# Nanobody substitutions at a corrinoid methyltransferase interface

The target is a corrinoid methyltransferase.

Target sequence: MSKKILEQLTEAVSNGNDDLTKELVSQGIEAGLTPTEIINGMSPGAREAGRKFATGEYFLPELMMAGEAMNAGVQILIPYMTGDASPKSIGKVVIGSVEGDVHDIGKNIIAALLRADGFEVIDLGVDVPADTFIEAVKKEQPEILGLGSYMSTTLKGIEDTMDLLVKESLRDKVKVLMGGVAVFPQYVQRIGGDGYAEDADGAIREAKRLIGGE

Starting nanobody: QVQLQESGGGLVQPGGSLRLSCAASGDLSIFNFVGWYRQAPGHQRELVAVKTDGGFTIYTESVKGRFTISRDNARKMVYLQMNSLKPEDTAVYYCNAVRLLSRSSYKDFYAYWGQGTQVTVSS

Folding the sequences together gives this model.
Amino acid sequence: MSKKILEQLTEAVSNGNDDLTKELVSQGIEAGLTPTEIINGMSPGAREAGRKFATGEYFLPELMMAGEAMNAGVQILIPYMTGDASPKSIGKVVIGSVEGDVHDIGKNIIAALLRADGFEVIDLGVDVPADTFIEAVKKEQPEILGLGSYMSTTLKGIEDTMDLLVKESLRDKVKVLMGGVAVFPQYVQRIGGDGYAEDADGAIREAKRLIGGE
Amino acid sequence: QVQLQESGGGLVQPGGSLRLSCAASGDLSIFNFVGWYRQAPGHQRELVAVKTDGGFTIYTESVKGRFTISRDNARKMVYLQMNSLKPEDTAVYYCNAVRLLSRSSYKDFYAYWGQGTQVTVSS
Repeated sequence: MSKKILEQLTEAVSNGNDDLTKELVSQGIEAGLTPTEIINGMSPGAREAGRKFATGEYFLPELMMAGEAMNAGVQILIPYMTGDASPKSIGKVVIGSVEGDVHDIGKNIIAALLRADGFEVIDLGVDVPADTFIEAVKKEQPEILGLGSYMSTTLKGIEDTMDLLVKESLRDKVKVLMGGVAVFPQYVQRIGGDGYAEDADGAIREAKRLIGGE
Repeated sequence: QVQLQESGGGLVQPGGSLRLSCAASGDLSIFNFVGWYRQAPGHQRELVAVKTDGGFTIYTESVKGRFTISRDNARKMVYLQMNSLKPEDTAVYYCNAVRLLSRSSYKDFYAYWGQGTQVTVSS
């Protein structure tokens, strides 16, 4: 029963079936499974999609659909999360495109690849205000906060989030990884970010470095 | 229907460089993703690199820092610059392009492949 739900979650995520994933997450909650147990059922599906992408069995759209399916499941679980129990993962990342920025393709690719590599990802979406990032950091206690800016006019959203992290005494509780076409290394250093990613595999490499120091 | 044709493969010594080219018979700008894959004899095909129409890139771990994918929509070309070549890079390299049928969904797409070009790295 509970094992069957978890096995079905793995397959649904691997196949990019967001509707079935949501249904199975709800069934898991009703069956008394914890958010951690349900996430642990979904994560192998994201890893399998990543493996299929690496071999060319999946193209990028299929990898992204698997990531979207898992994200849909995670969104249902958010109200039930306490922040204390951690799924089996190499680390937790909260990610989003900053306020005023609606570019989602790059963020979604990074989220799918992070999940395929074993990270737990809480995706806040796009056009995310600074106070929403702060609330997510307080609630989820992630190791990494990922901030994306794809236009020079939205760099302010990164700055506002960094300022608010300091104001709320959270700056030293989380590592901040910055990316997007508007972001460059000297900017990250100037505003006190912890890491910079030029591209998707750079983002994965930096996330691993920030969690464990390499 | 767009056709893809690779060129630029060949025999090279370890540490050498090659530039693979992939010519598209039609408008390259309609493709949301372009990429390179490779397959060595007796091995499963593997991803080498993918580039999105927004410029985002993904590389397999073994080629990071050595290979660079690029696209030139005006010339209808996809390129793979391969530097610091190793014997492990020996494979047939395939150009790939993916067109999404819907701007709002990843569910329906066409994938196009070239016929491949041989790269051999030997001492």

All structures and binding outcomes described here are predicted rather than measured.

## 1. Positions 56 and 109

Changing binder phenylalanine 56 to methionine in CDR2 and phenylalanine 109 to tryptophan in CDR3 (numbered sequentially) improves the modelled interface. Both keep their target partners: Gly106, Ile109, Ile110 and Ala200 for Met56, and Phe59, Pro61 and Glu62 for Trp109. Binder Tyr106 gains a hydrogen bond to target Asn108. Neither substitution can be credited alone, and both enter the running best.

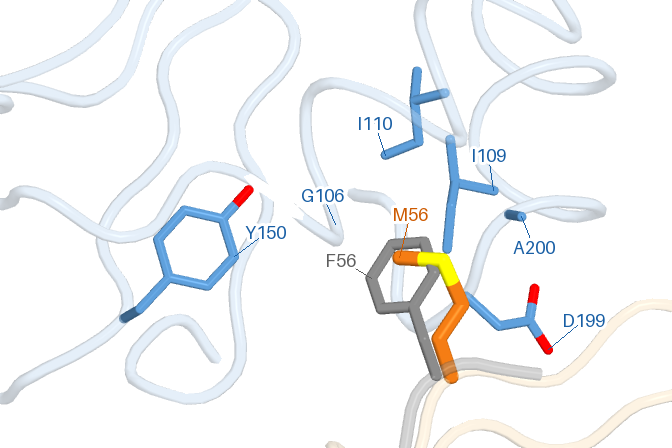
Phenylalanine 56 (gray) to methionine (orange), with target residues including Gly106, Ile109 and Ala200 in blue. The close-ups each come from a single predicted structure, whose polar contacts are dashed; the text follows the consensus of the predictions, so the two can differ.

## 2. Position 33

Phenylalanine 33 to leucine, in CDR1, is predicted to be helpful and is carried forward. The leucine keeps target Leu60 but releases Pro61, while binder Val50 reaches that same Leu60, and Asn32 and Thr52 meet target Ile105. A smaller hydrophobic side chain may let its neighbours settle closer.

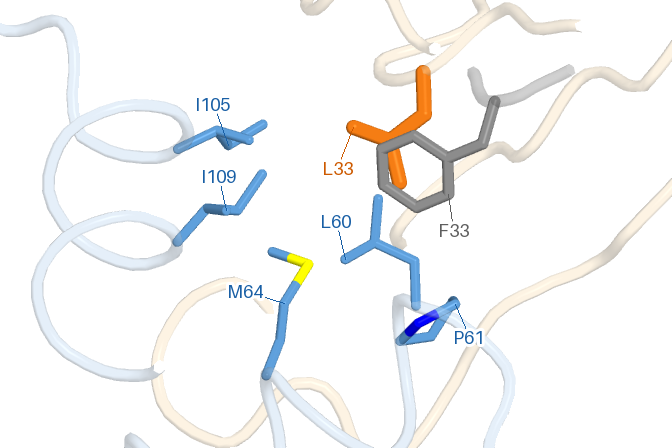
Phenylalanine 33 to leucine, with target Leu60, Pro61 and Ile105.

## 3. Positions 56 and 103

Reverting methionine 56 to phenylalanine while changing CDR3 arginine 103 to glycine is strongly disfavored by the calculation. Phe56 retains the methionine's contacts and adds target Asp199, but Gly103 loses the salt bridge to target Asp104 and the contact with Ile105. The missing arginine is the likelier cause, although it is not isolated.

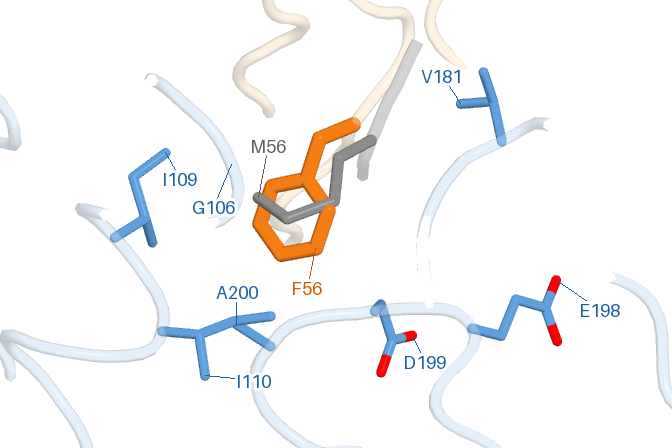
Methionine 56 to phenylalanine, with target Ile109, Asp199 and Ala200.

## 4. Positions 105 and 106

With serine 105 to histidine and tyrosine 106 to histidine, both in CDR3, the predicted effect is negative. Position 105 stays marginal. Tyr106 lies against target Met64, Met65 and Glu68 and hydrogen-bonds to Asn108, whereas histidine holds no lasting contact, perhaps because its ring is smaller and more polar.

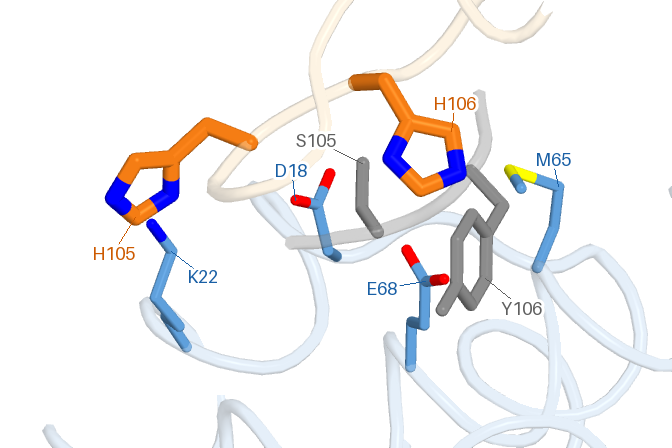
Serine 105 and tyrosine 106 to histidine, with target Asp18, Met65 and Glu68 and the old binder superposed on the new pose.

## 5. Positions 59 and 106

Tyrosine 59 to arginine in CDR2, with tyrosine 106 to tryptophan, is predicted to be harmless but no better, and is not kept. Previously peripheral, position 59 forms salt bridges with target Glu198 and Asp199. Trp106 trades target Asn108 for Pro61 and a backbone hydrogen bond with Glu68. Packing lost elsewhere, at target Phe59 and Leu60, may offset these gains.

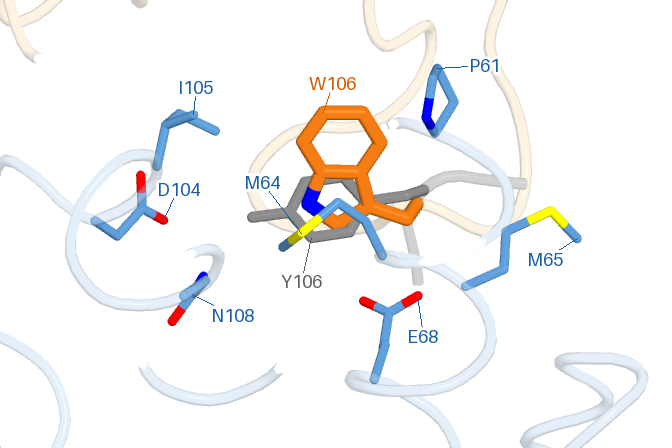
Tyrosine 106 to tryptophan, with target Pro61, Met64, Met65 and Glu68.

## 6. Positions 50 and 98

The modelled interface deteriorates sharply with valine 50 to arginine in CDR2 and valine 98 to alanine in CDR3. The binder docks differently. Arg50 leaves target Leu60 for Met64, Met65 and salt bridges with Glu68 and Asp104, while Ala98 loses target Phe59. The new charge pairs apparently cannot replace the valines' hydrophobic fit.

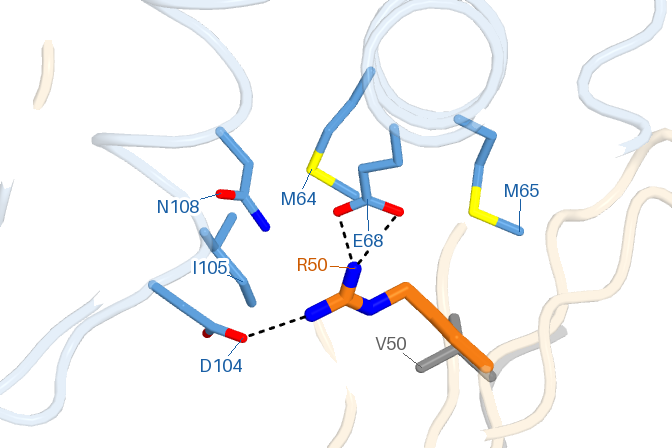
Valine 50 to arginine, with target Glu68 and Asp104 and the old binder superposed on the new pose.

## 7. Positions 58 and 111

The mutant combining isoleucine 58 to leucine in CDR2 and alanine 111 to methionine in CDR3 is predicted to bind better and becomes the running best. Leu58 keeps target Leu60 and exchanges Ile109 for Leu113, Ala200 and Asp201. The longer Met111 covers target Pro61 as well as Phe59, and binder Tyr59 gains a backbone hydrogen bond to target Asp201. Broader packing at either position could explain the gain.

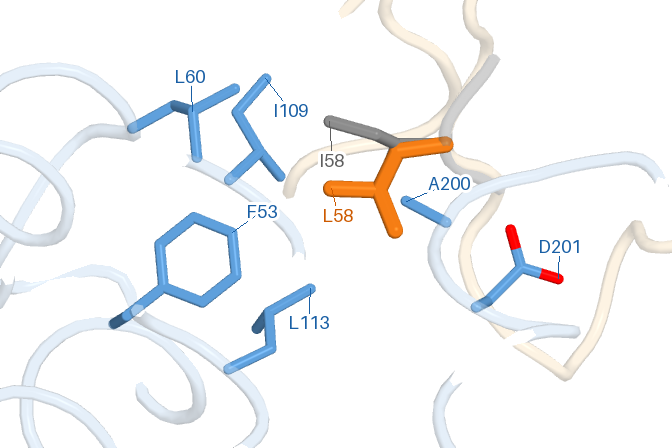
Isoleucine 58 to leucine, with target Leu60, Leu113, Ala200 and Asp201.

## 8. Position 106

Tyrosine 106 to leucine, made alone, is predicted to be harmful. Of the tyrosine's target partners only Met65 remains, and the hydrogen bond to Asn108 disappears. Hydrophobicity seems insufficient here without the reach and polar tip of the tyrosine ring.

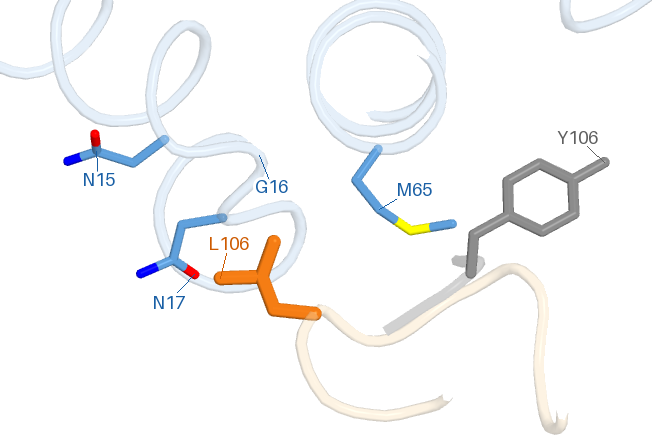
Tyrosine 106 to leucine, with target Asn15, Asn17 and Met65 and the old binder superposed on the new pose.

## 9. Positions 103 and 109

With arginine 103 to histidine and tryptophan 109 to methionine, the nanobody is predicted to bind worse. His103 still touches target Ile105, but a hydrogen bond replaces the salt bridge to Asp104. Met109 keeps target Pro61 and Met65 while losing Glu62. Reduced charge, reduced aromatic surface or both may be responsible.

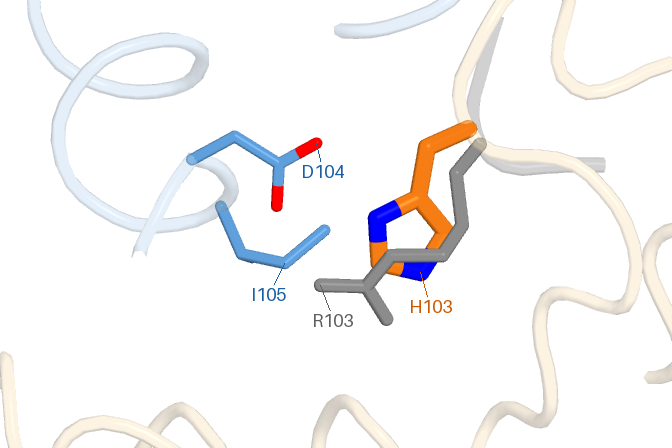
Arginine 103 to histidine, with target Asp104 and Ile105.

## 10. Positions 33 and 53

Leucine 33 to lysine, with aspartate 53 to threonine in CDR2, has a strongly negative predicted effect. The mutant cannot be placed reliably, so its contacts are unknown. Asp53 only grazes target Ile105 in the running best, whereas Leu33 rests on target Leu60, where a charge would plausibly be costly.

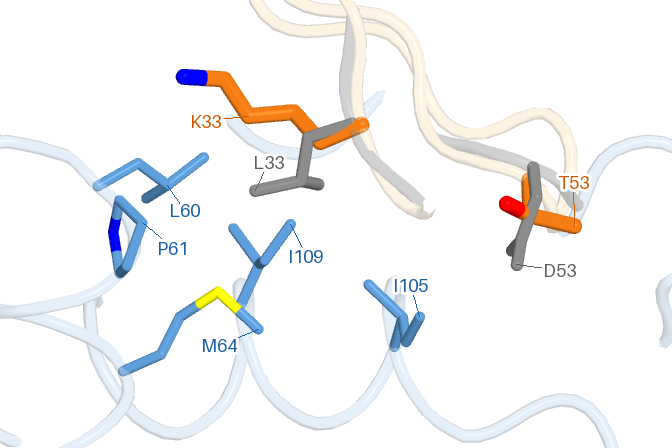
Leucine 33 to lysine and aspartate 53 to threonine, superposed on the earlier pose, with target Leu60 and Ile105.

## 11. Positions 57 and 59

Threonine 57 to serine and tyrosine 59 to phenylalanine, both in CDR2, leave the prediction essentially unchanged and are not adopted. Their respective backbone hydrogen bonds to target Ala200 and Asp201 persist, suggesting that these interactions tolerate conservative side-chain changes.

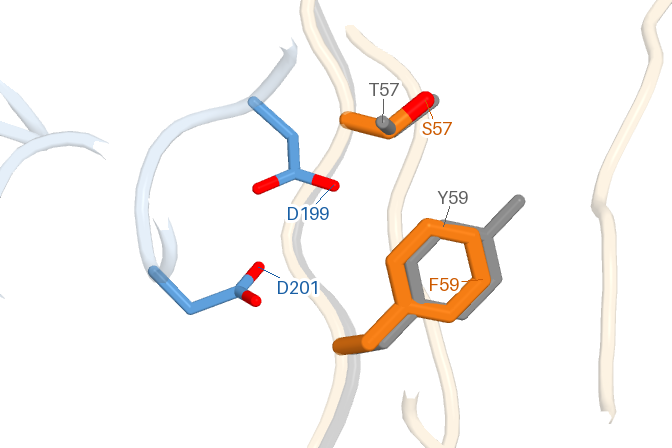
Threonine 57 to serine and tyrosine 59 to phenylalanine, with target Asp199 and Asp201.

## 12. Positions 53 and 56

Aspartate 53 to tryptophan with methionine 56 to tryptophan is predicted to be very harmful. Trp53 finds no stable partner. Trp56 keeps target Gly106, Tyr150, Asp199 and Ala200 and spreads to others, including Gly180 and Glu198, while binder Arg103 loses target Ile105. The added bulk may disturb the fit, but the contacts do not clearly explain so large a decline.

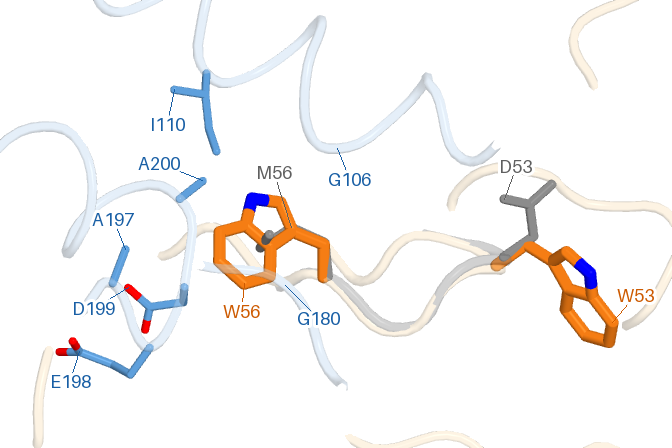
Aspartate 53 and methionine 56 to tryptophan, with target Gly106, Gly180 and Glu198.

## 13. Positions 52 and 103

Threonine 52 to leucine in CDR2, together with arginine 103 to lysine, is heavily disfavored by the calculation. Leu52 adds target Ile109 to Ile105, but Lys103 only brushes target Asp104, and binder Tyr59 loses its backbone hydrogen bond. Positive charge alone may not replace arginine's longer, forked side chain, though the leucine could also contribute.

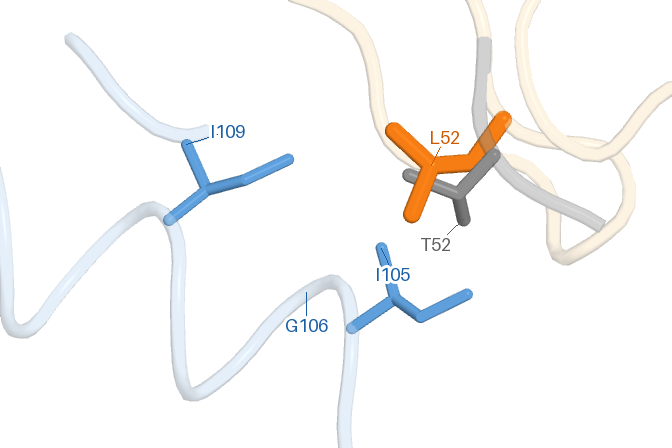
Threonine 52 to leucine, with target Ile105, Gly106 and Ile109.

## 14. Positions 52 and 53

Combining threonine 52 to serine with aspartate 53 to tyrosine gives a mutant predicted to bind far worse. Tyr53 makes no persistent contact. Ser52 still meets target Ile105, but binder Asn32, Leu100 and Arg103 all lose it. Uncovering this hydrophobic residue is a plausible cause.

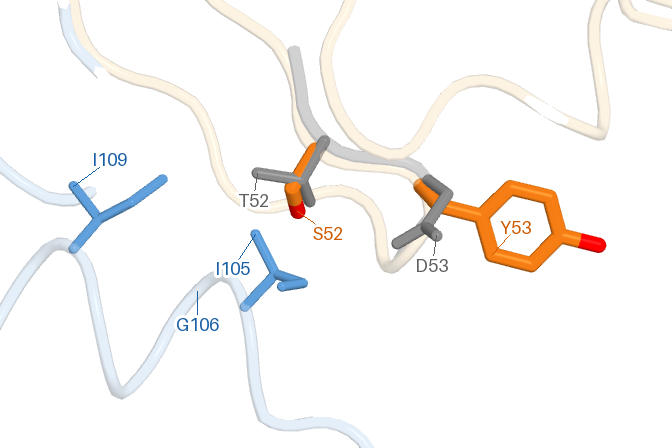
Threonine 52 to serine and aspartate 53 to tyrosine, with target Ile105 and Ile109.

## 15. Positions 100 and 106

For leucine 100 to tyrosine and tyrosine 106 to tryptophan, both in CDR3, the predicted effect is negative. Tyr100 leaves target Ile105 and merely skims Pro61 and Met64. Trp106 keeps target Glu68 but abandons Met64, Met65 and Asn108 for Asp104 and Ile105. Since tryptophan is tolerated in mutant 5, its effect may depend on the accompanying substitutions.

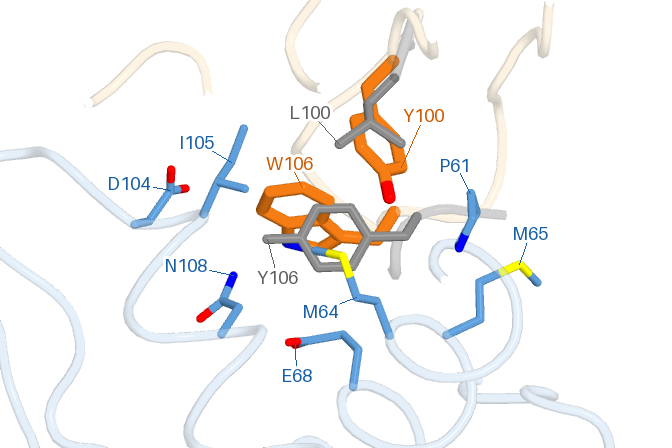
Leucine 100 to tyrosine and tyrosine 106 to tryptophan, with target Met64, Glu68 and Ile105.

## 16. Positions 58 and 104

With leucine 58 to glycine and CDR3 serine 104 to glycine, the modelled interface deteriorates severely. No dependable binding arrangement emerges. Ser104 scarcely reaches target Glu68 beforehand, so removing the leucine from target Leu60, Leu113, Ala200 and Asp201 is the likelier cause, possibly compounded by added loop flexibility.

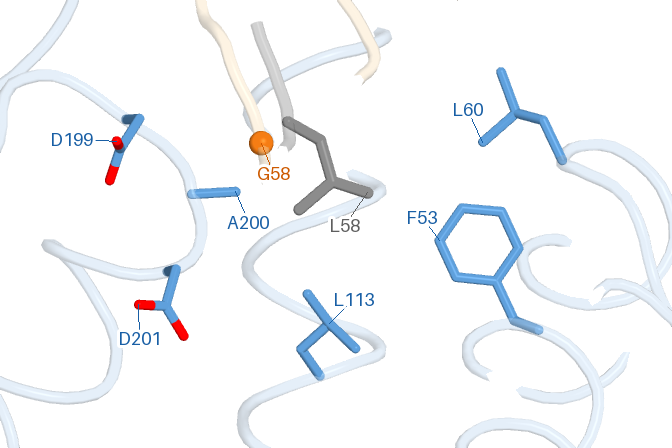
Leucine 58 to glycine, with target Leu60, Leu113 and Ala200.

## The resulting design and the target's preferences

Mutant 7 is the overall best and is predicted to bind far better than the start, with a confidently modelled interface. It carries the substituted residues Leu33, Met56, Leu58, Trp109 and Met111.

Final sequence: QVQLQESGGGLVQPGGSLRLSCAASGDLSIFNLVGWYRQAPGHQRELVAVKTDGGMTLYTESVKGRFTISRDNARKMVYLQMNSLKPEDTAVYYCNAVRLLSRSSYKDWYMYWGQGTQVTVSS

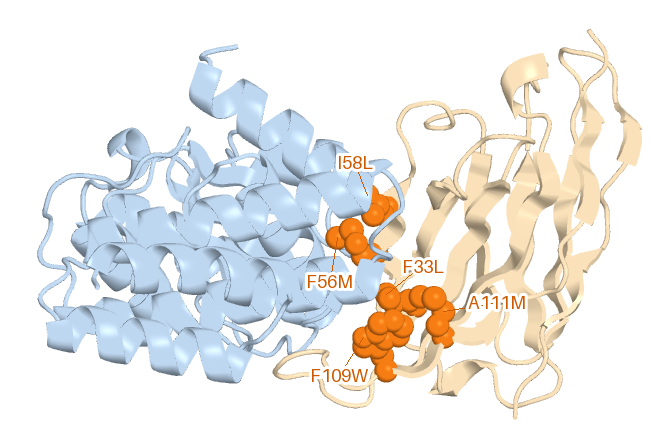
The final complex, with the target pale blue, the binder pale orange and side chains that differ from the start as orange spheres.

The predictions favor hydrophobic cover over target Phe59, Leu60 and Pro61. Aliphatic binder residues Leu33, Val50 and Leu58 surround the leucine, while Trp109, Met111 and framework Tyr37 and Trp113 cover its neighbours. In CDR2, they favor flexible Met56 and backbone hydrogen bonds from positions 57 and 59 to target Ala200 and Asp201. In CDR3, they favor Tyr106 against target Met64, Met65 and Asn108, and Arg103 paired with target Asp104, with the adjacent Ile105 kept covered.

The calculations disfavor mutants with positive charge at binder positions 33 or 50, glycine at 58, smaller side chains at 106, or replacements of Thr52, Asp53 or Arg103. Most of this evidence comes from paired substitutions, so individual effects remain uncertain, but extra contacts or salt bridges alone do not ensure a better prediction.